The site on this Alicyclobacillus universal stress protein posed a mixed chemical problem: a minibinder had to satisfy the backbone of an exposed strand, cover hydrophobic side chains and accommodate nearby lysines. All structures and binding outcomes here were computed, not measured.

Target sequence: MKWGVAMYNRILVPIEDLDTVDTVMPAVQSISGKQTGCRVTLLHVVKPVYNLGVGPGYVVDVGDVEERLDEEGQQILEAARHKFLASGLDAKIVLTSGEPAHEICRYADDDDTDLIIVGCKDKGLLEKLLIGSVSQKVTQDAPSNVLVVK

Starting binder: GKKIEPIYGDKPKEWKNLKSEKEVFEQADKEDLWVVIGPAGDDDDDDKRTRYQFLDKDGNIVFELIIEN

Folding the sequences together gives this model.
Amino acid sequence: MKWGVAMYNRILVPIEDLDTVDTVMPAVQSISGKQTGCRVTLLHVVKPVYNLGVGPGYVVDVGDVEERLDEEGQQILEAARHKFLASGLDAKIVLTSGEPAHEICRYADDDDTDLIIVGCKDKGLLEKLLIGSVSQKVTQDAPSNVLVVK
Amino acid sequence: GKKIEPIYGDKPKEWKNLKSEKEVFEQADKEDLWVVIGPAGDDDDDDKRTRYQFLDKDGNIVFELIIEN
């Protein structure tokens, strides 16, 4: 291993929305470009649908809502992949369902991820009061190295 | 404070007086460095120690620290 070179082979990039792509793109490009054979995976987590304001005798069709959310998540991932491809990086996309920080860490462990690169809009001074931030939970629980980008 | 131990590279003078993770991240922002956070090892004390790598914008490691809580 040569000194001063970051050597990551399997990079996981959680994508909440397309603004995330713009935030993380410089870091993903710089780090993945340090060596050939680096694989980049873009992951989107669809949150489960909970009971949405139904009252006695009224039920929302959860299946239709879940299908729409899956379609929207897939569209986000495909758009994100196109933005990375335009920048010269052919990334894999993965759609999963669950609590975001939990699913990110689970996938990273299952896929032998070396580095998770997360974007964080709320990473600032005194922002420790923002309990439940996905980037904060991933940093605390991840089985791999984590880079938080602002 | 926390115990801060260098692993790699020479720590600039500005970094020697930092007393918290918050100050470490603020200093990294001032120096335009990315911060990679990871486990220090696989033993029973992993939750007490955190490894930080500081990267320039070309992705090169400038230095590394272990912070023990």

Initially, the binder's second strand lay along target Asn145 to Leu147. Each round edited the parent sequence, the best design so far, and only improved variants were carried forward.

## Round 1

Our model suggested that p.Trp34Arg, p.Ile37Arg and p.Ile61Tyr severely hindered recognition of the target. Binder Trp34 had covered target Pro26, Ala27, Ser30 and Leu147, while Ile37 and Ile61 had paired backbones with target Val146 and Gly4, respectively. No reliable complex emerged, perhaps because charged arginines suited these hydrophobic positions poorly.

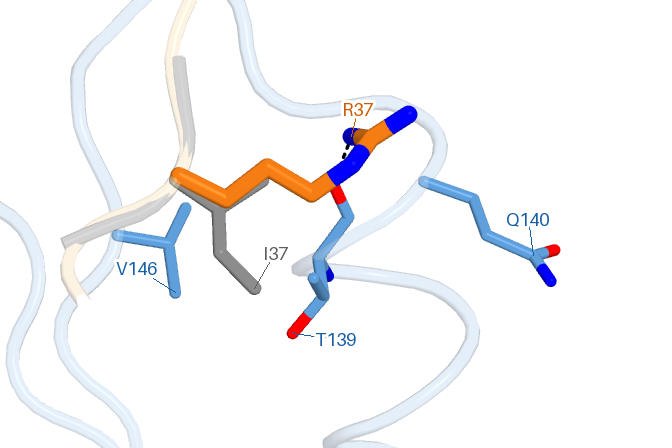
The p.Ile37Arg edit near target Thr139, Gln140 and Val146, with the old side chain gray, the new orange and target residues blue. Dashes in these pictures mark polar contacts in a single prediction; some don't hold up in repeat predictions, and the text doesn't count them.

## Round 2

The binder was altered by p.Phe25Tyr, p.Val36Ala and p.Gln53Lys, and its predicted grip loosened. The smaller Ala36 still reached target Leu147 but lost Asn145, and binder residue 53 switched its hydrogen bond from target Tyr8 to Asn145. Thinner strand packing may have contributed.

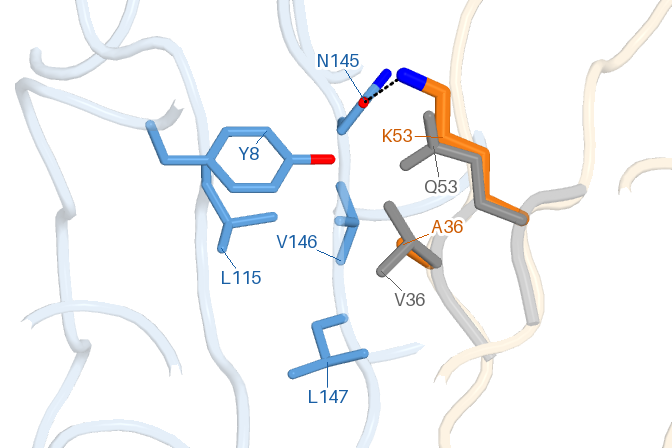
Edits p.Val36Ala and p.Gln53Lys near target Tyr8, Asn145 and Leu147.

## Round 3

For predicted binding, p.Tyr8Phe, p.Lys22Trp and p.Glu26Phe were very harmful. Binder Tyr8 had rested against target Trp3 and hydrogen-bonded to the Gly4 backbone. The variant could not be placed reliably, leaving the missing hydroxyl and the new helix aromatics as possible causes.

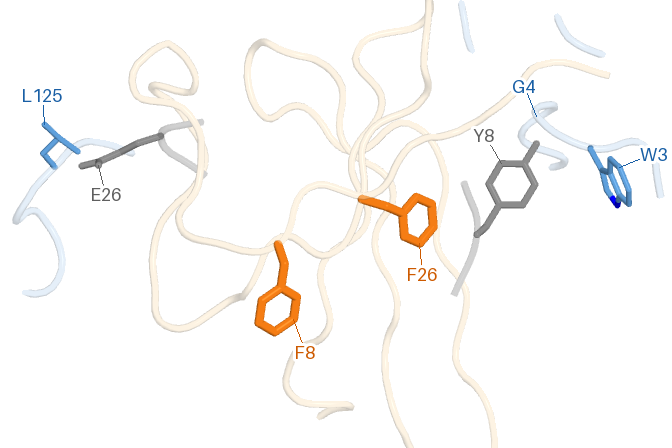
Edits p.Tyr8Phe and p.Glu26Phe, overlaid on the earlier pose, near target Trp3, Gly4 and Leu125.

## Round 4

The p.Tyr8Gly and p.Gly9Pro variant performed better than the parent sequence in the model, and replaced it. Both new residues only grazed target Trp3, but binder Val35 gained a backbone hydrogen bond with target Val148. Flexible glycine beside rigid proline may have reshaped the loop, letting the binder settle differently.

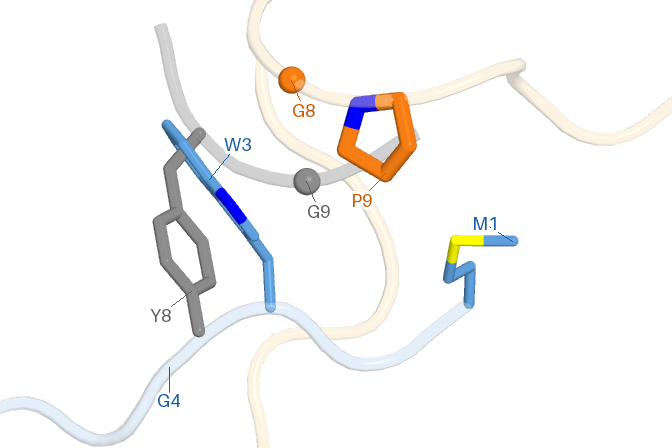
Edits p.Tyr8Gly and p.Gly9Pro near target Met1, Trp3 and Gly4.

## Round 5

Our model suggested that p.Ile7Phe, p.Val35Lys and p.Val62Phe hindered recognition. Binder Val35 had nestled against target Leu125 and Val148; lysine kept only faint contacts and lost the backbone bond, plausibly because a long, charged chain fitted this greasy patch badly. Neither phenylalanine added firm contact.

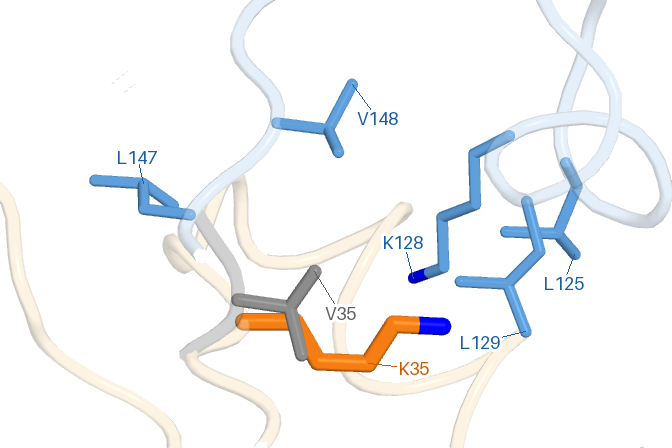
The p.Val35Lys edit near target Leu125, Leu147 and Val148.

## Round 6

With p.Asp29Glu, p.Trp34Phe and p.Val35Ile, the binder's modelled grip loosened sharply. Glu29 lost the salt bridge to target Lys150, Phe34 no longer reached target Pro26, and Ile35 lost the backbone bond to target Val148. Each edit preserved chemical class, so length and shape apparently mattered too.

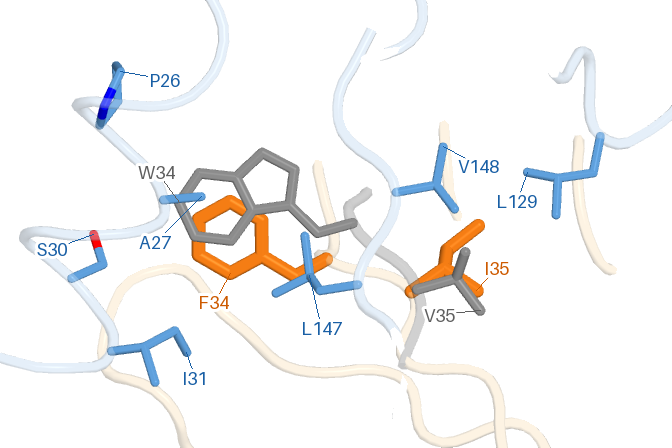
Edits p.Trp34Phe and p.Val35Ile near target Pro26, Ala27, Ser30 and Val148.

## Round 7

For computed binding, p.Asp10Val, p.Phe25Ile and p.Ile61Tyr were harmful. Binder Phe25 had leaned on target Leu126 and Leu129, which isoleucine did not. That loss may have outweighed Tyr61's closer fit against target Trp3 and Gly4.

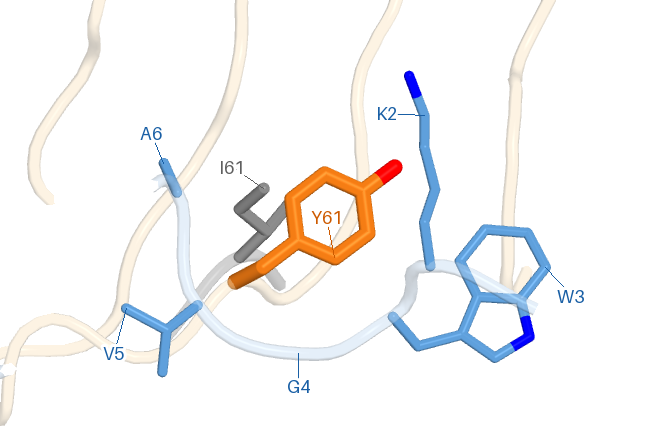
The p.Ile61Tyr edit near target Trp3, Gly4 and Val5.

## Round 8

The p.Gly8Val, p.Lys22Ala and p.Lys57Ile variant was predicted to perform worse than the parent sequence. Ala22 lost contact with target Leu126, and valine may have constrained the binder's loop. Ile57 retained the hydrogen bond to target Ser30, which used the binder's backbone.

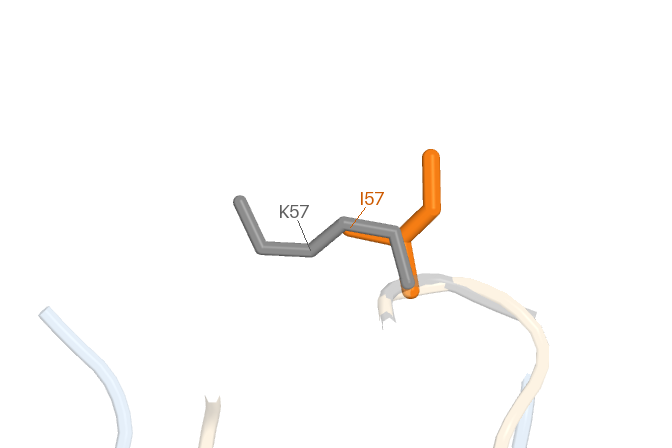
The p.Lys57Ile edit, with no target residue close enough to draw.

## Round 9

Our model suggested that p.Asp29Asn and p.Phe63Leu hindered recognition. Neutral Asn29 hydrogen-bonded to target Lys150 but lost the salt bridge and the contacts with target Gly124 and Leu125. Binder position 63 had no lasting contact either way, making the lost charge the likelier cause.

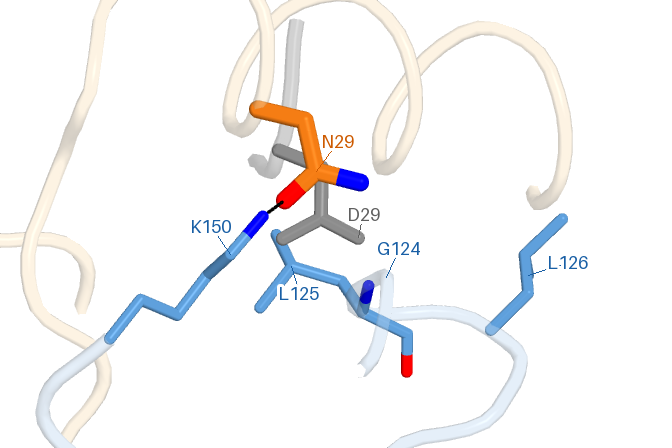
The p.Asp29Asn edit near target Gly124, Leu125 and Lys150.

## Round 10

The binder received p.Asp29Glu, p.Trp34Thr and p.Ile37Phe, and its expected grip weakened greatly. No dependable pose remained. The edits touched the salt bridge, the broad aromatic contact and the paired strand at once, so none could be blamed alone.

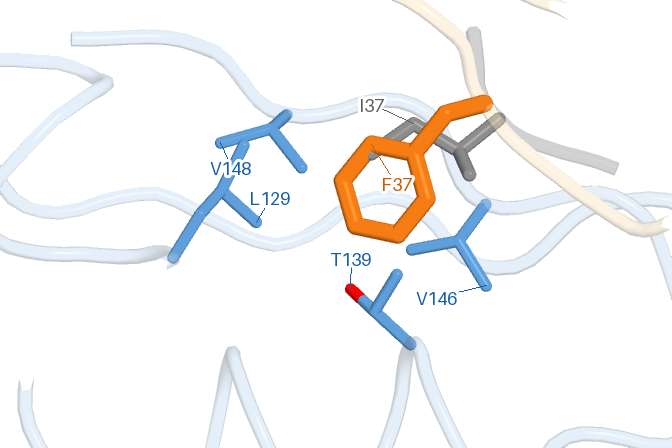
The p.Ile37Phe edit, overlaid on the earlier pose, near target Leu129, Thr139, Val146 and Val148.

## Round 11

For modelled binding, p.Trp34Phe and p.Gly38Asn were very harmful, leaving the binder's placement uncertain. Phenylalanine offered less surface to the target helix around Ala27, while asparagine may have crowded target Asn145, which binder Gly38 had just brushed.

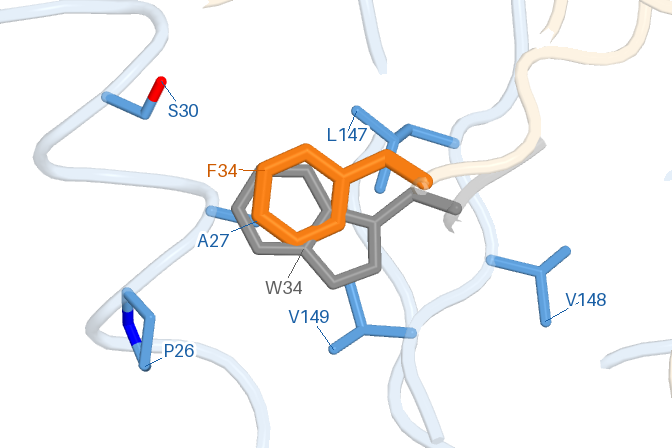
The p.Trp34Phe edit near target Pro26, Ala27, Ser30 and Val149.

## Round 12

The p.Ile7Lys, p.Phe25Arg and p.Asp47Ile variant outperformed the parent sequence in the model and took its place. The pose shifted, and binder residue 25 traded target Leu126 and Leu129 for Ile131 and Val148, probably using arginine's long hydrocarbon stem. Binder Leu55 regained target Ile31, although Val35 lost its backbone bond. Lys7 skimmed target Trp3 and Ile47 made no stable contact, but no edit was tested alone.

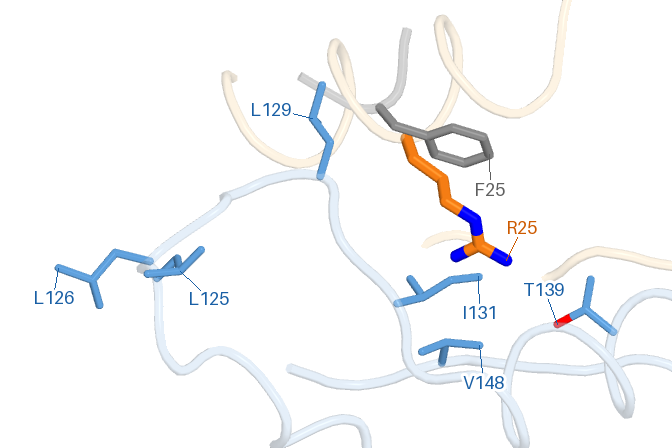
The p.Phe25Arg edit near target Leu126, Leu129, Ile131 and Val148.

## Round 13

Our model suggested that p.Glu26Gln and p.Asp29Leu strongly hindered recognition. Leu29 exchanged the salt bridge to target Lys150 for a glancing contact with Glu127, while binder position 26 stayed unengaged. This again pointed to a need for aspartate's charge.

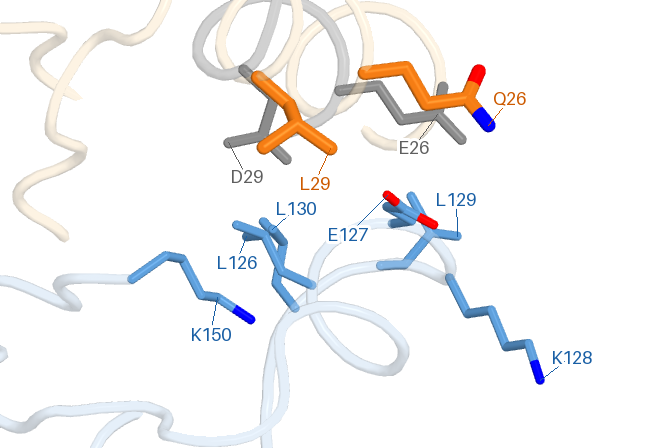
Edits p.Asp29Leu and p.Glu26Gln near target Glu127 and Lys150.

## Round 14

After p.Glu26His, p.Ile37Tyr and p.Gly38Ser, the predicted grip was far looser. Yet Tyr37 kept the backbone bond to target Val146 and added packing against Val148, and Ser38 hydrogen-bonded to target Asn145. The contacts did not explain this result.

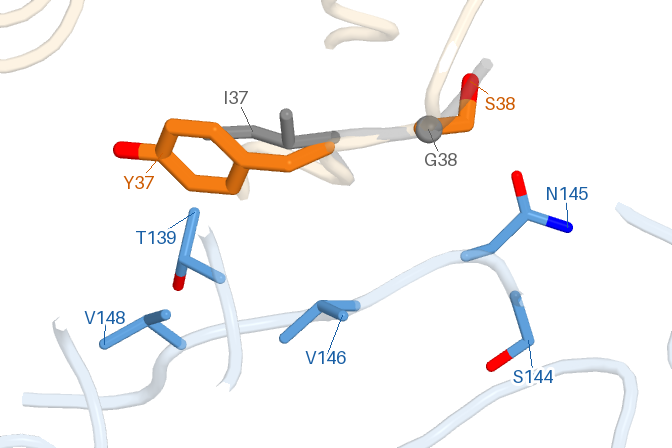
Edits p.Ile37Tyr and p.Gly38Ser near target Thr139, Asn145, Val146 and Val148.

## Round 15

For predicted binding, p.Lys7Arg, p.Pro9Leu and p.Arg25Glu were harmful. Binder residue 25 left target Ile131 and Val148 for Leu125 and Lys128, while binder Leu55 and Asn60 released target Ile31 and Lys34. Leu9 still met target Trp3. Binder Val35's backbone bond returned, apparently without compensating.

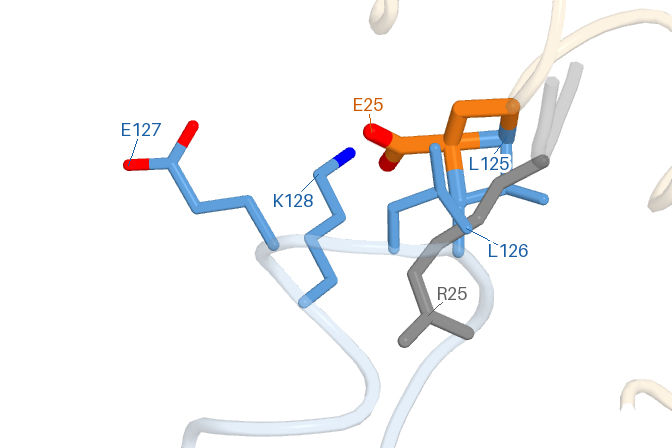
The p.Arg25Glu edit near target Leu125 and Lys128, with the old binder overlaid on the new pose.

## Round 16

The p.Lys3Ile, p.Gln27Tyr and p.Val62Leu variant was computed to perform better than the parent sequence and was kept. Only Leu62 reached the target, lightly, at Trp3. Binder Asp29 added packing against target Lys150, while Gln53 lost its bond to target Tyr8. These contacts explained little, so the benefit may have been indirect.

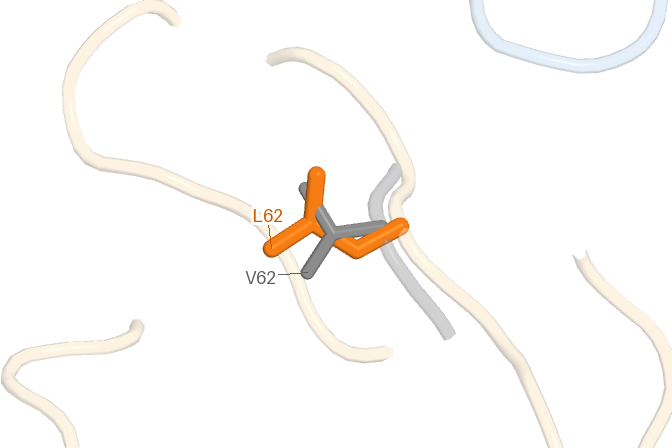
The p.Val62Leu edit, with no target residue within drawing range.

## Round 17

Our model suggested that p.Asp45Pro and p.Lys57Arg left recognition about the same, so the parent sequence stood. Binder position 45 remained unengaged, and Arg57 preserved the backbone-mediated bond to target Ser30, as isoleucine had.

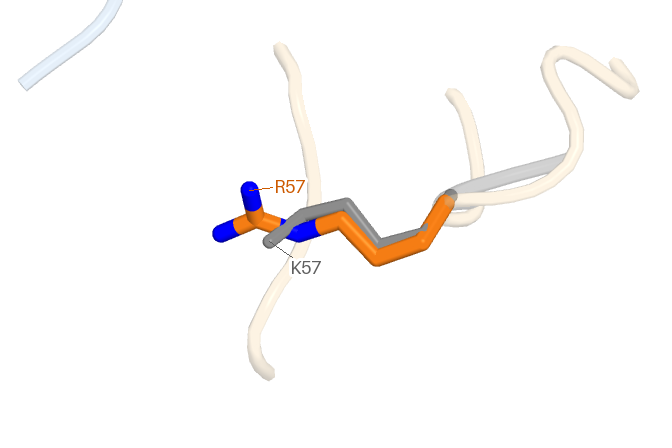
The p.Lys57Arg edit, with no target residue near enough to show.

## The resulting design

The best design came from round 16, also carried the edits of rounds 4 and 12, and was predicted to be far better than the start.

Final binder: GKIIEPKGPDKPKEWKNLKSEKEVREYADKEDLWVVIGPAGDDDDDIKRTRYQFLDKDGNILFELIIEN

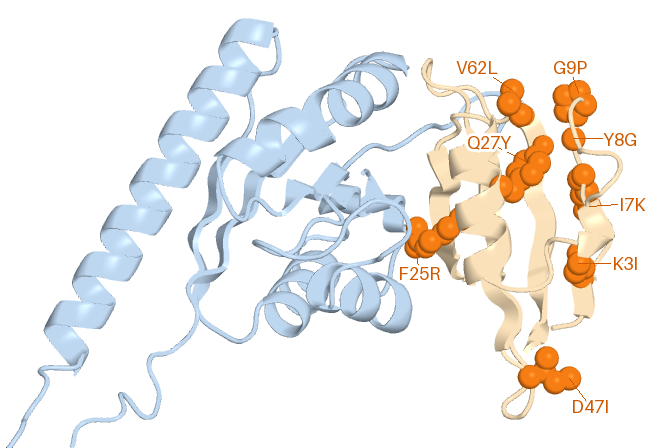
The final complex, with the target pale blue, the binder pale orange and side chains changed from the start as orange spheres.

The predictions favored an interface built on the binder's second strand: tryptophan at 34 against target Pro26, Ala27, Ser30 and Leu147, valine at 36 against Asn145 and Leu147, and isoleucine at 37 against Thr139, its backbone paired with Val146. On the binder's helix, they favored short, acidic Asp29 facing target Lys150 and long Arg25 reaching target Ile131 and Val148.

Around this core, hydrophobic binder Leu55 covered target Ile31, and binder residues 57, 58 and 60 hydrogen-bonded to target Ser30 or Lys34. Binder Ile61 paired with target Gly4, while binder Lys7, Pro9 and Glu64 gathered around target Trp3.

The predictions disfavored replacing binder Asp29, Trp34 or Ile37, even with similar residues, shrinking Val36, or enlarging Val35 or Gly38. Because edits always came in groups, these preferences remained inferences, best supported at positions 29, 34 and 37.